# Fitting a minibinder to the helical face of a DinB-like protein

The site on this bacterial DinB-like domain-containing protein posed a problem of mixed chemistry. Its helices exposed nonpolar side chains beside arginines, glutamates and histidines, so a binder had to cover greasy surface without stripping polar groups of water and leaving them unpaired.

Target sequence: MSDELVSTVRAAVESTLREQHQVLRELVQGLSPAVLNWSPGPEMNTIAVLVAHLLDAERYLVAAALGEVVERDRERWFRYEAPSALALLELIDQTEQETSERLTRLTGDALAREWSPPNDRLGRRFSGMRWLLHAIQHNREHIGQALLTRQLAAQGGIG

Starting binder sequence: DDDDDDEEEEEERKKLIKLFVKYQYKMVVELFIKFFFKIVKLFLENGKPNPEDIEELKEFIKELLKFLKRQFKRFKNGKFFDDDDD

The predicted pose of the binder on its target:
């Protein structure tokens, strides 16, 4: 893979993830803990859980694309309760900074090489390119779920 | 019609969820189309791609189509709120 194509992919991935992070900021900005931690029903996730989980998954998936291993406590984030919108905004900022720094190390070999992180729960073996596409898609899916959850909370008068 | 009010609210909620899930599939498709165009646009601005880069872009399109097919299957099966692999 040429250096120009690698640079183009890095830029496209970074700009796409930054757009998603900005949507997340706008999603949570000004929401009370009651709204952030509201569940639309049994077995359904809150906005706080969806945002914290996707940020944790992004760190993992982007690291996997670079052949790097990230320790994660995936189940902790499904029990997460946000004390404030500020807490979520700080998580977004921290994840964005880590992802941006990690993407500066993206190489053509990483994009083409198939591998599985040794701690991958499902033993998945993907190219770096596929890990990055997965990160972008996973973020978008949970952003959509969080936006719907916020709309349902507003429809129910949760303040 | 007091009972009808509750049924109408539940039907409207179901319609909202169904429309939103359809919208999310459209947004995933648009996301990947925009992502691909970002790559193509930047590459054309910097020069004509060589045959090897073209083949790698084709492999990239194949991976994109796999992701879109999987998302369509999940949408069709109504698994929008299921826990995920990640």
């Amino acid at each position: 893979m040429s250096d120009e194509l690698v640079s183009t992919v890095r830029a496209a991935v970074e700009s796409t993830l930054r757009e998603q992070h900005q949507v997340l900021r706008e999603l949570v900005q000004g929401l009370s803990p009651a709204v952030l931690n509201w569940s639309p029903g049994p077995e359904m996730n809150t906005i706080a859980v969806l945002v914290a989980h996707l940020l944790d998954a992004e760190r993992y998936l982007v690291a996997a694309a670079l052949g790097e291993v990230v320790e994660r406590d995936r189940e902790r984030w499904f029990r997460y309760e946000a004390p404030s919108a500020l807490a979520l905004l700080e998580l977004i900022d921290q994840t964005e900074q880590e992802t941006s720094e990690r993407l500066t190390r993206l190489t053509g070999d990483a994009l083409a090489r198939e591998w599985s992180p040794p701690n991958d729960r499902l033993g998945r073996r993907f190219s770096g390119m596929r890990w990055l596409l997965h990160a972008i898609q996973h973020n978008r899916e949970h952003i959509g779920q969080a936006l719907l959850t916020r709309q349902l909370a507003a429809q129910g008068g949760i303040g | 019609d007091d009972d009808d009010d509750d049924e109408e609210e539940e039907e409207e909620r179901k319609k909202l969820i169904k429309l939103f899930v359809k919208y999310q599939y459209k947004m995933v498709v648009e996301l990947f189309i925009k992502f691909f165009f970002k790559i193509v646009k930047l590459f054309l601005e910097n020069g004509k791609p060589n045959p090897e880069d073209i083949e790698e872009l084709k492999e990239f399109i194949k991976e994109l189509l796999k992701f879109l097919k999987r998302q369509f299957k999940r949408f069709k099966n109504g698994k929008f709120f299921d826990d995920d692999d990640d």

All structures and binding effects were computed, and none was measured experimentally. The 86-residue binder met the target with two helices and an acidic tail. A script chose the changes, applying each set to the best design so far.

## The tail and polar contacts along the helices

Candidate 1 combined E9->L in helix 1 with D86->N at the tail's tip, and predicted affinity increased. Position 9 had no lasting target contact in either form. D86 had formed a salt bridge with target R124 and touched L61, R72, R74, H134 and H138. Neutral N86 hydrogen-bonded to R124 and retained only R74 and H138 among the others. These reduced contacts did not explain the gain. Both changes were carried forward.

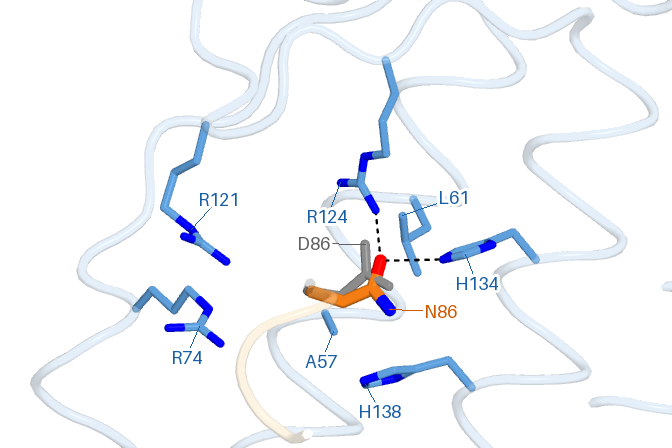
Binder D86->N is shown near target R74, R124, H134 and H138, with the old side chain gray, the new one orange and target residues blue. The close-ups each come from a single predicted structure, whose polar contacts are dashed; the description keeps to bonds found in a majority of the models.

Candidate 2 introduced N46->Q in helix 1 and R70->E in helix 2, and computed binding went up. The longer Q46 preserved the contact with target E4 and the hydrogen bond to T8, while adding a bond to the E4 backbone. Binder R70 had sat near another positive charge, target R130, with which E70 formed a salt bridge. Longer reach and relief of repulsion were both plausible contributors, and both changes were kept.

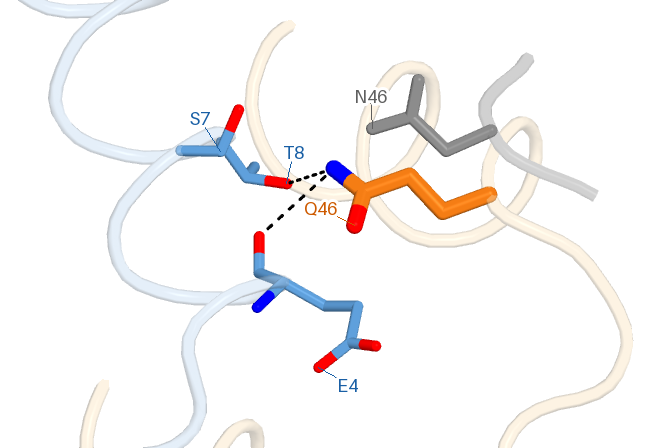
Binder N46->Q is shown beside target E4, S7 and T8.

## Helix 1 and the adjoining face of helix 2

In candidate 3, R13->E and K38->V, both in helix 1, were predicted to weaken binding greatly. K38 had hydrogen-bonded to target S15 and T16 and paired with E19, whereas the short, nonpolar valine touched only A12. E13 also lost the arginine's hydrogen bond to the backbone of target P40. Losing these polar links probably accounted for the drop, and the pair was discarded.

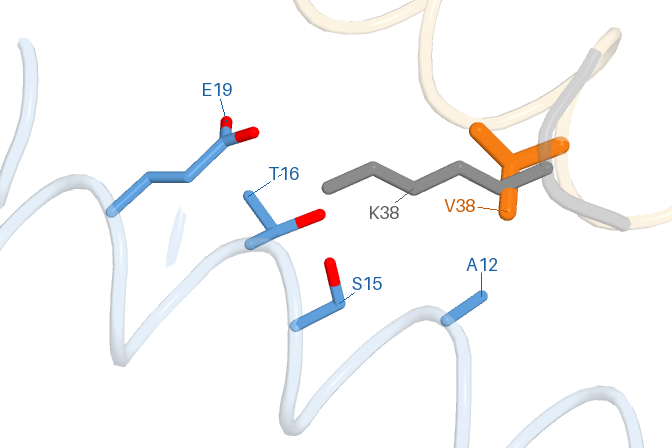
Binder K38->V is shown with target A12, S15, T16 and E19.

Candidate 4 carried F35->K and I39->V, one turn apart on helix 1. Predicted affinity decreased sharply. F35 had rested against target A12, V13, L133 and I136, and I39 against T8, V9 and A12. The variant could not be placed reliably, leaving its contacts unknown. Putting a charge into this largely nonpolar patch while shortening its neighbour was a likely cause. Neither change was retained.

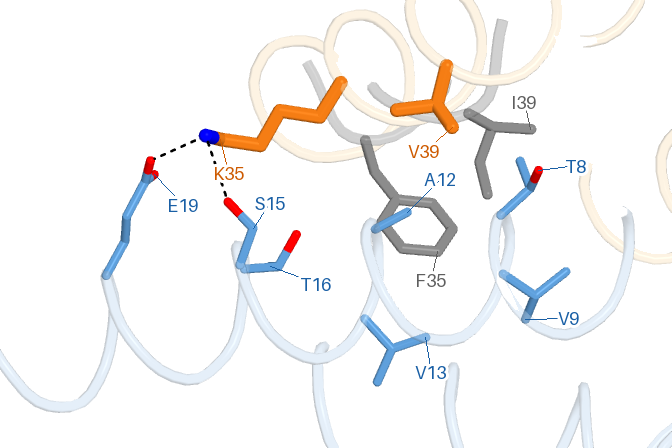
Binder F35->K and I39->V are shown with target T8, V9, A12 and V13.

With R13->N in helix 1 and L64->P in helix 2, computed binding went down for candidate 5. N13 lost the bond to target P40 and only grazed L152 and Q155. P64 scarcely reached target L133, which leucine had covered. Proline lacks a backbone amide hydrogen and may also have disturbed the helix. The candidate was set aside.

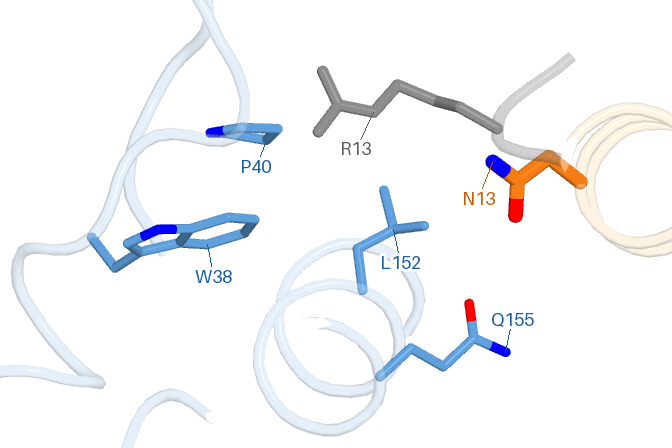
Binder R13->N is shown among target W38, P40, L152 and Q155.

Candidate 6 paired F20->L with the reversal Q46->N, both in helix 1, and was predicted to be damaging. Leucine did not maintain the ring's contact with target L148, while N46 merely brushed target E4 and T8. Both replacements may have been too short for their partners, and neither was adopted.

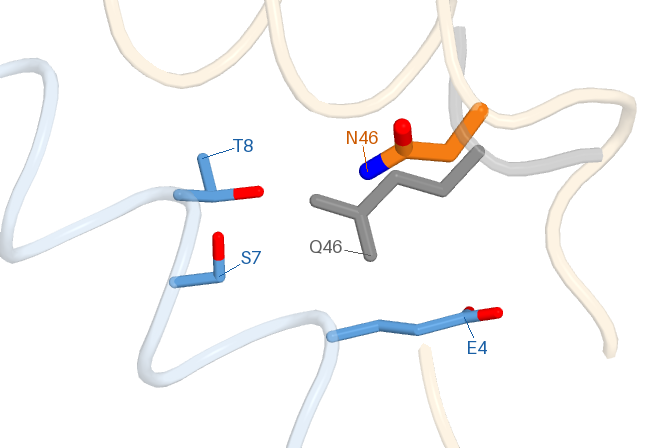
Binder Q46->N is shown beside target E4, S7 and T8.

Candidate 7 made F20->M alone, leaving predicted affinity about the same. Methionine still lay against target L148, suggesting that nonpolar reach mattered more here than an aromatic ring. The hydrogen bond from binder Q24 to target R140 disappeared without evident cost. F20 stayed in place.

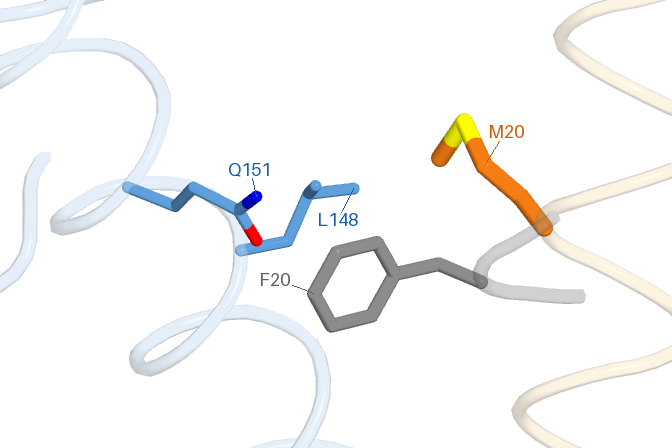
Binder F20->M is shown with target L148 and Q151.

One turn earlier on helix 1, L16->M in candidate 8 was predicted to be tolerated, with no clear gain. Leucine had touched target L148 and L152, and methionine retained L152. One nonpolar side chain apparently served about as well as the other, so L16 remained.

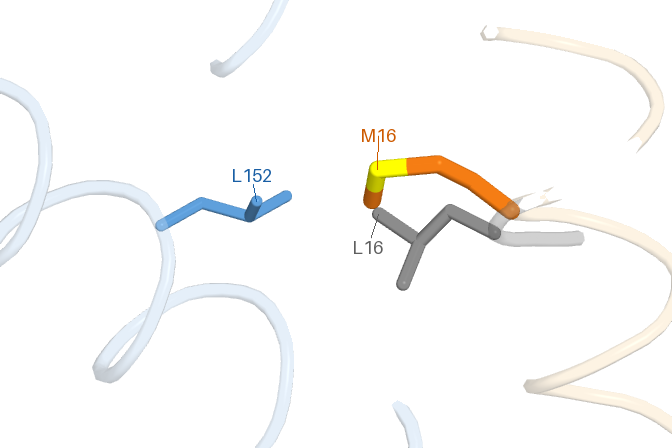
Binder L16->M is shown at target L152, with the old binder laid onto the new pose.

## Across both helices and the start of the tail

Computed binding was essentially unchanged by E70->Q in helix 2, candidate 9. A hydrogen bond to target R130 replaced the salt bridge. A neutral polar partner therefore seemed sufficient, and any earlier benefit at this position may have come mainly from removing arginine's repulsion. The best design so far kept E70.

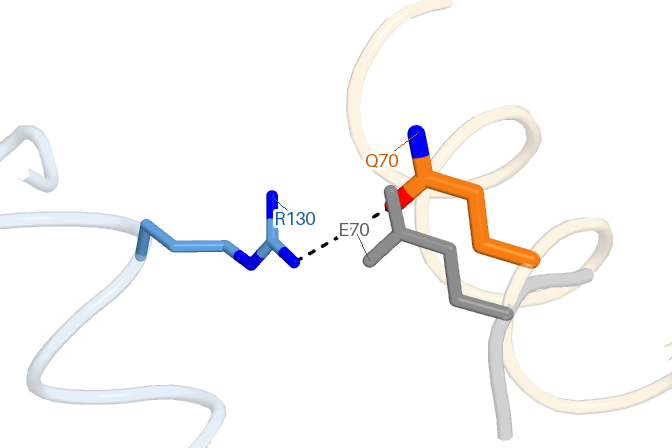
Binder E70->Q is shown next to target R130.

Candidate 10 joined L31->K in helix 1 to F60->M in helix 2, and predicted affinity decreased. L31 had lain against target I136 and R140, while lysine instead formed a salt bridge with E19. Position 60 exchanged target M129 for M1, L5 and V9. The new charge pair may not have repaid the lost packing, although the two changes could not be separated. Both were dropped.

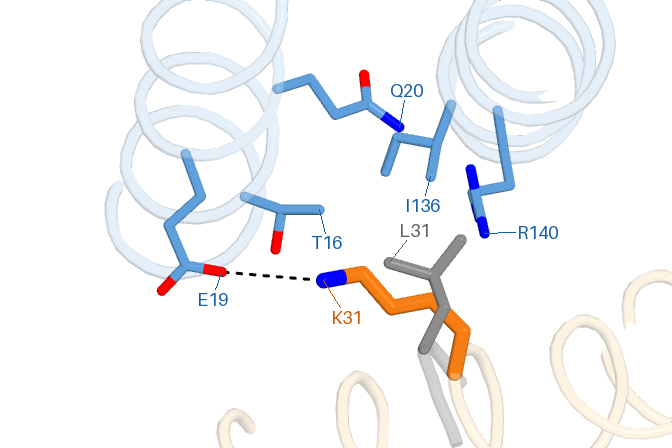
Binder L31->K is shown with target E19, I136 and R140.

For candidate 11, F80->W in the tail left computed binding about level. Both rings contacted target E141 and Q145, so the larger tryptophan found no additional partner. F80 was retained.

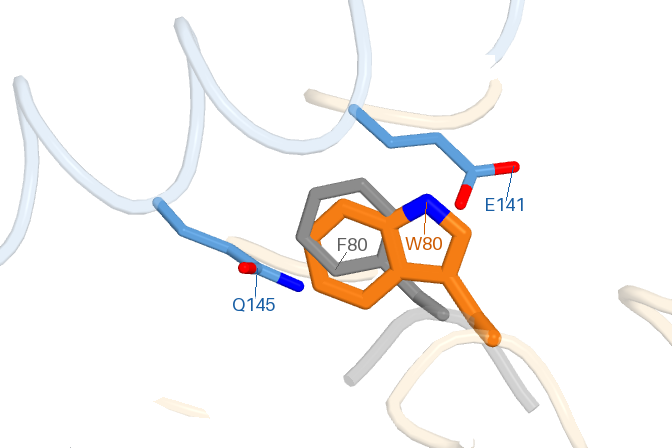
Binder F80->W is shown beside target E141 and Q145.

Candidate 12, with R13->T in helix 1 and L64->F in helix 2, was predicted to weaken binding. Threonine lost the bond to target P40 and found no steady replacement. F64 still touched target L133, but binder F32 lost target I136 and binder I39 lost target V9. Those contacts had also vanished in candidate 5, which changed the same positions, hinting at a shift in how helix 1 sat. Neither change was kept.

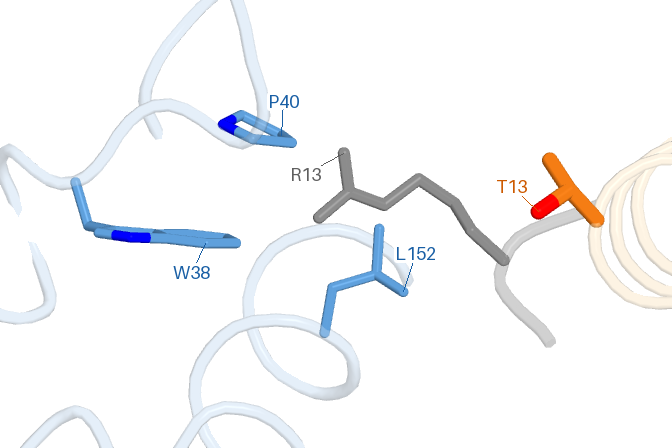
Binder R13->T is shown near target W38, P40 and L152.

In candidate 13, F20->A accompanied Q46->N on helix 1, and computed binding went down. Alanine fell short of target L148. N46 this time kept its contact with target E4 and its bond to T8, but lacked the bond to the E4 backbone. As in candidate 6, lost reach at either position could have been responsible, and the pair was rejected.

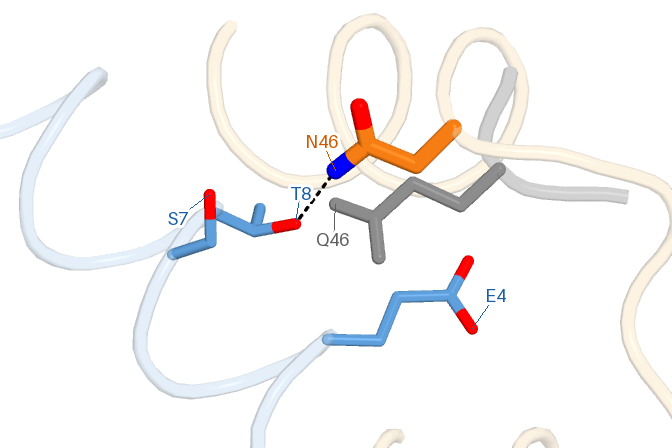
Binder Q46->N is shown with target E4, S7 and T8.

Candidate 14 combined I39->Y in helix 1 with F80->D in the tail and was predicted to be severely damaging. No dependable model of the complex emerged. Tyrosine may have been too bulky for isoleucine's place against target T8, V9 and A12, while aspartate would have brought negative charge to where F80 had touched target E141. The candidate went no further.

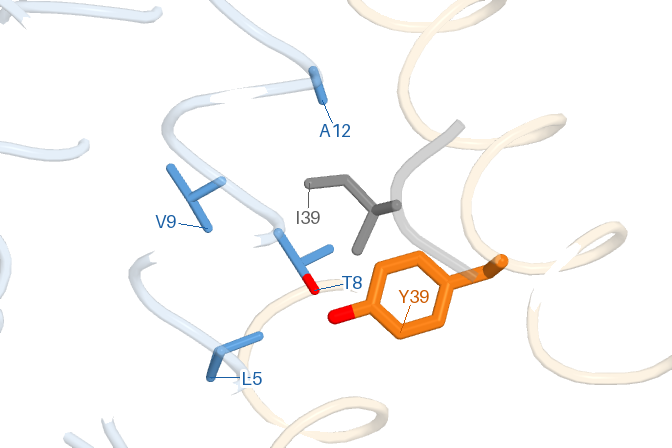
Binder I39->Y is shown near target L5, T8, V9 and A12, with the variant laid onto the earlier design's pose.

## Around the target's arginines

Candidate 15 made the single change V28->T in helix 1, which was predicted to be advantageous. Valine had simply rested against target Q137. Threonine, similar in shape but bearing a hydroxyl, hydrogen-bonded to both Q137 and R140, probably satisfying these polar groups without adding bulk. Elsewhere, binder F75 gained contact with target E141 as binder F80 lost it, and binder F81 reached target H134 and Q137. T28 was carried forward.

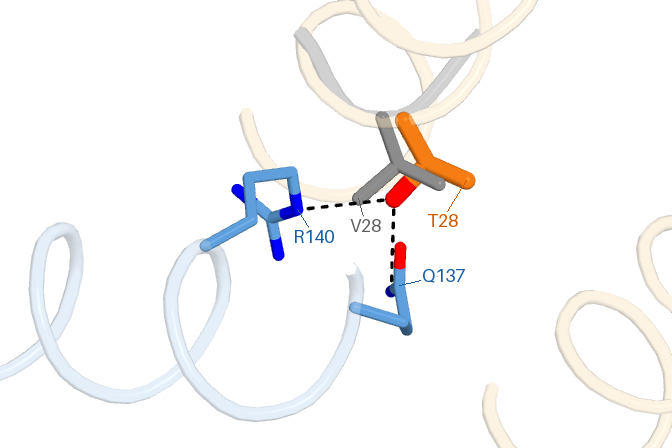
Binder V28->T is shown with target Q137 and R140.

Candidate 16 brought together E70->P in helix 2 and D85->G in the tail. Predicted affinity decreased steeply. E70 had paired with target R130, and D85 had made a backbone hydrogen bond to target R124, but the variant's placement was too uncertain to assign contacts. Since glutamine had been tolerated at position 70, losing that charge alone was an unlikely explanation. Helix distortion by proline or a looser tail with glycine seemed more plausible. Both changes were discarded.

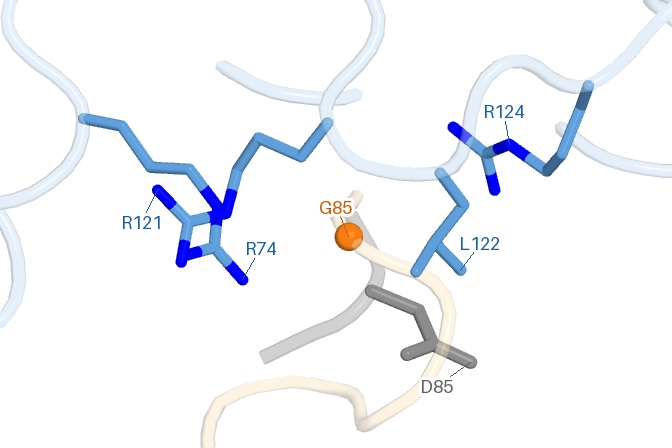
Binder D85->G is shown with target R74, R121, L122 and R124.

## The assembled interface

Candidate 15 was the best design overall, carrying E9->L, V28->T, N46->Q, R70->E and D86->N. Its predicted binding was far stronger than that of the starting design.

Final binder sequence: DDDDDDEELEEERKKLIKLFVKYQYKMTVELFIKFFFKIVKLFLEQGKPNPEDIEELKEFIKELLKFLKEQFKRFKNGKFFDDDDN

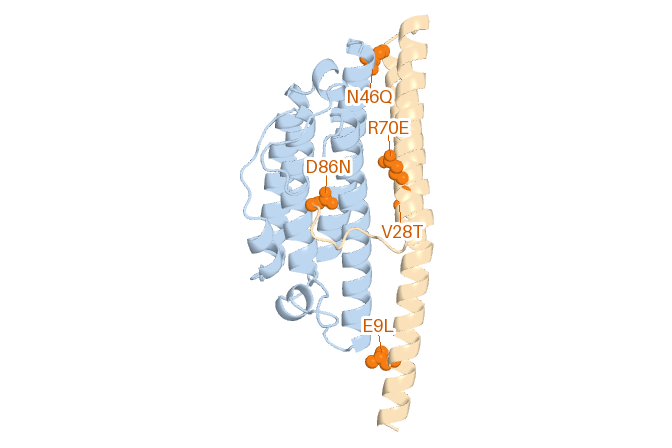
The whole final complex is shown with the target pale blue, the binder pale orange and side chains that differ from the start as orange spheres.

The predictions favored a nonpolar core, with binder L31, F35, I39, F60 and L64 covering the surface around target V9, A12, M129, L133 and I136. Toward target L148 and L152, they accepted leucine or methionine at binder position 16 and phenylalanine or methionine at 20.

Around that core, they favored matched polar partners: threonine at binder position 28 for target Q137 and R140, lysine at 38 for S15, T16 and E19, glutamine at 46 for E4 and T8, and glutamate or glutamine at 70 for R130. Binder R13 also seemed worth keeping, although it ended up against target L152 instead of P40. Only the benefit of T28 was isolated by a single change.

The predictions disfavored candidates that put charge or excess bulk into the core, shortened far-reaching side chains, placed an acid near target E141 or introduced proline into helix 2. Each of these cautions was inferred from paired changes.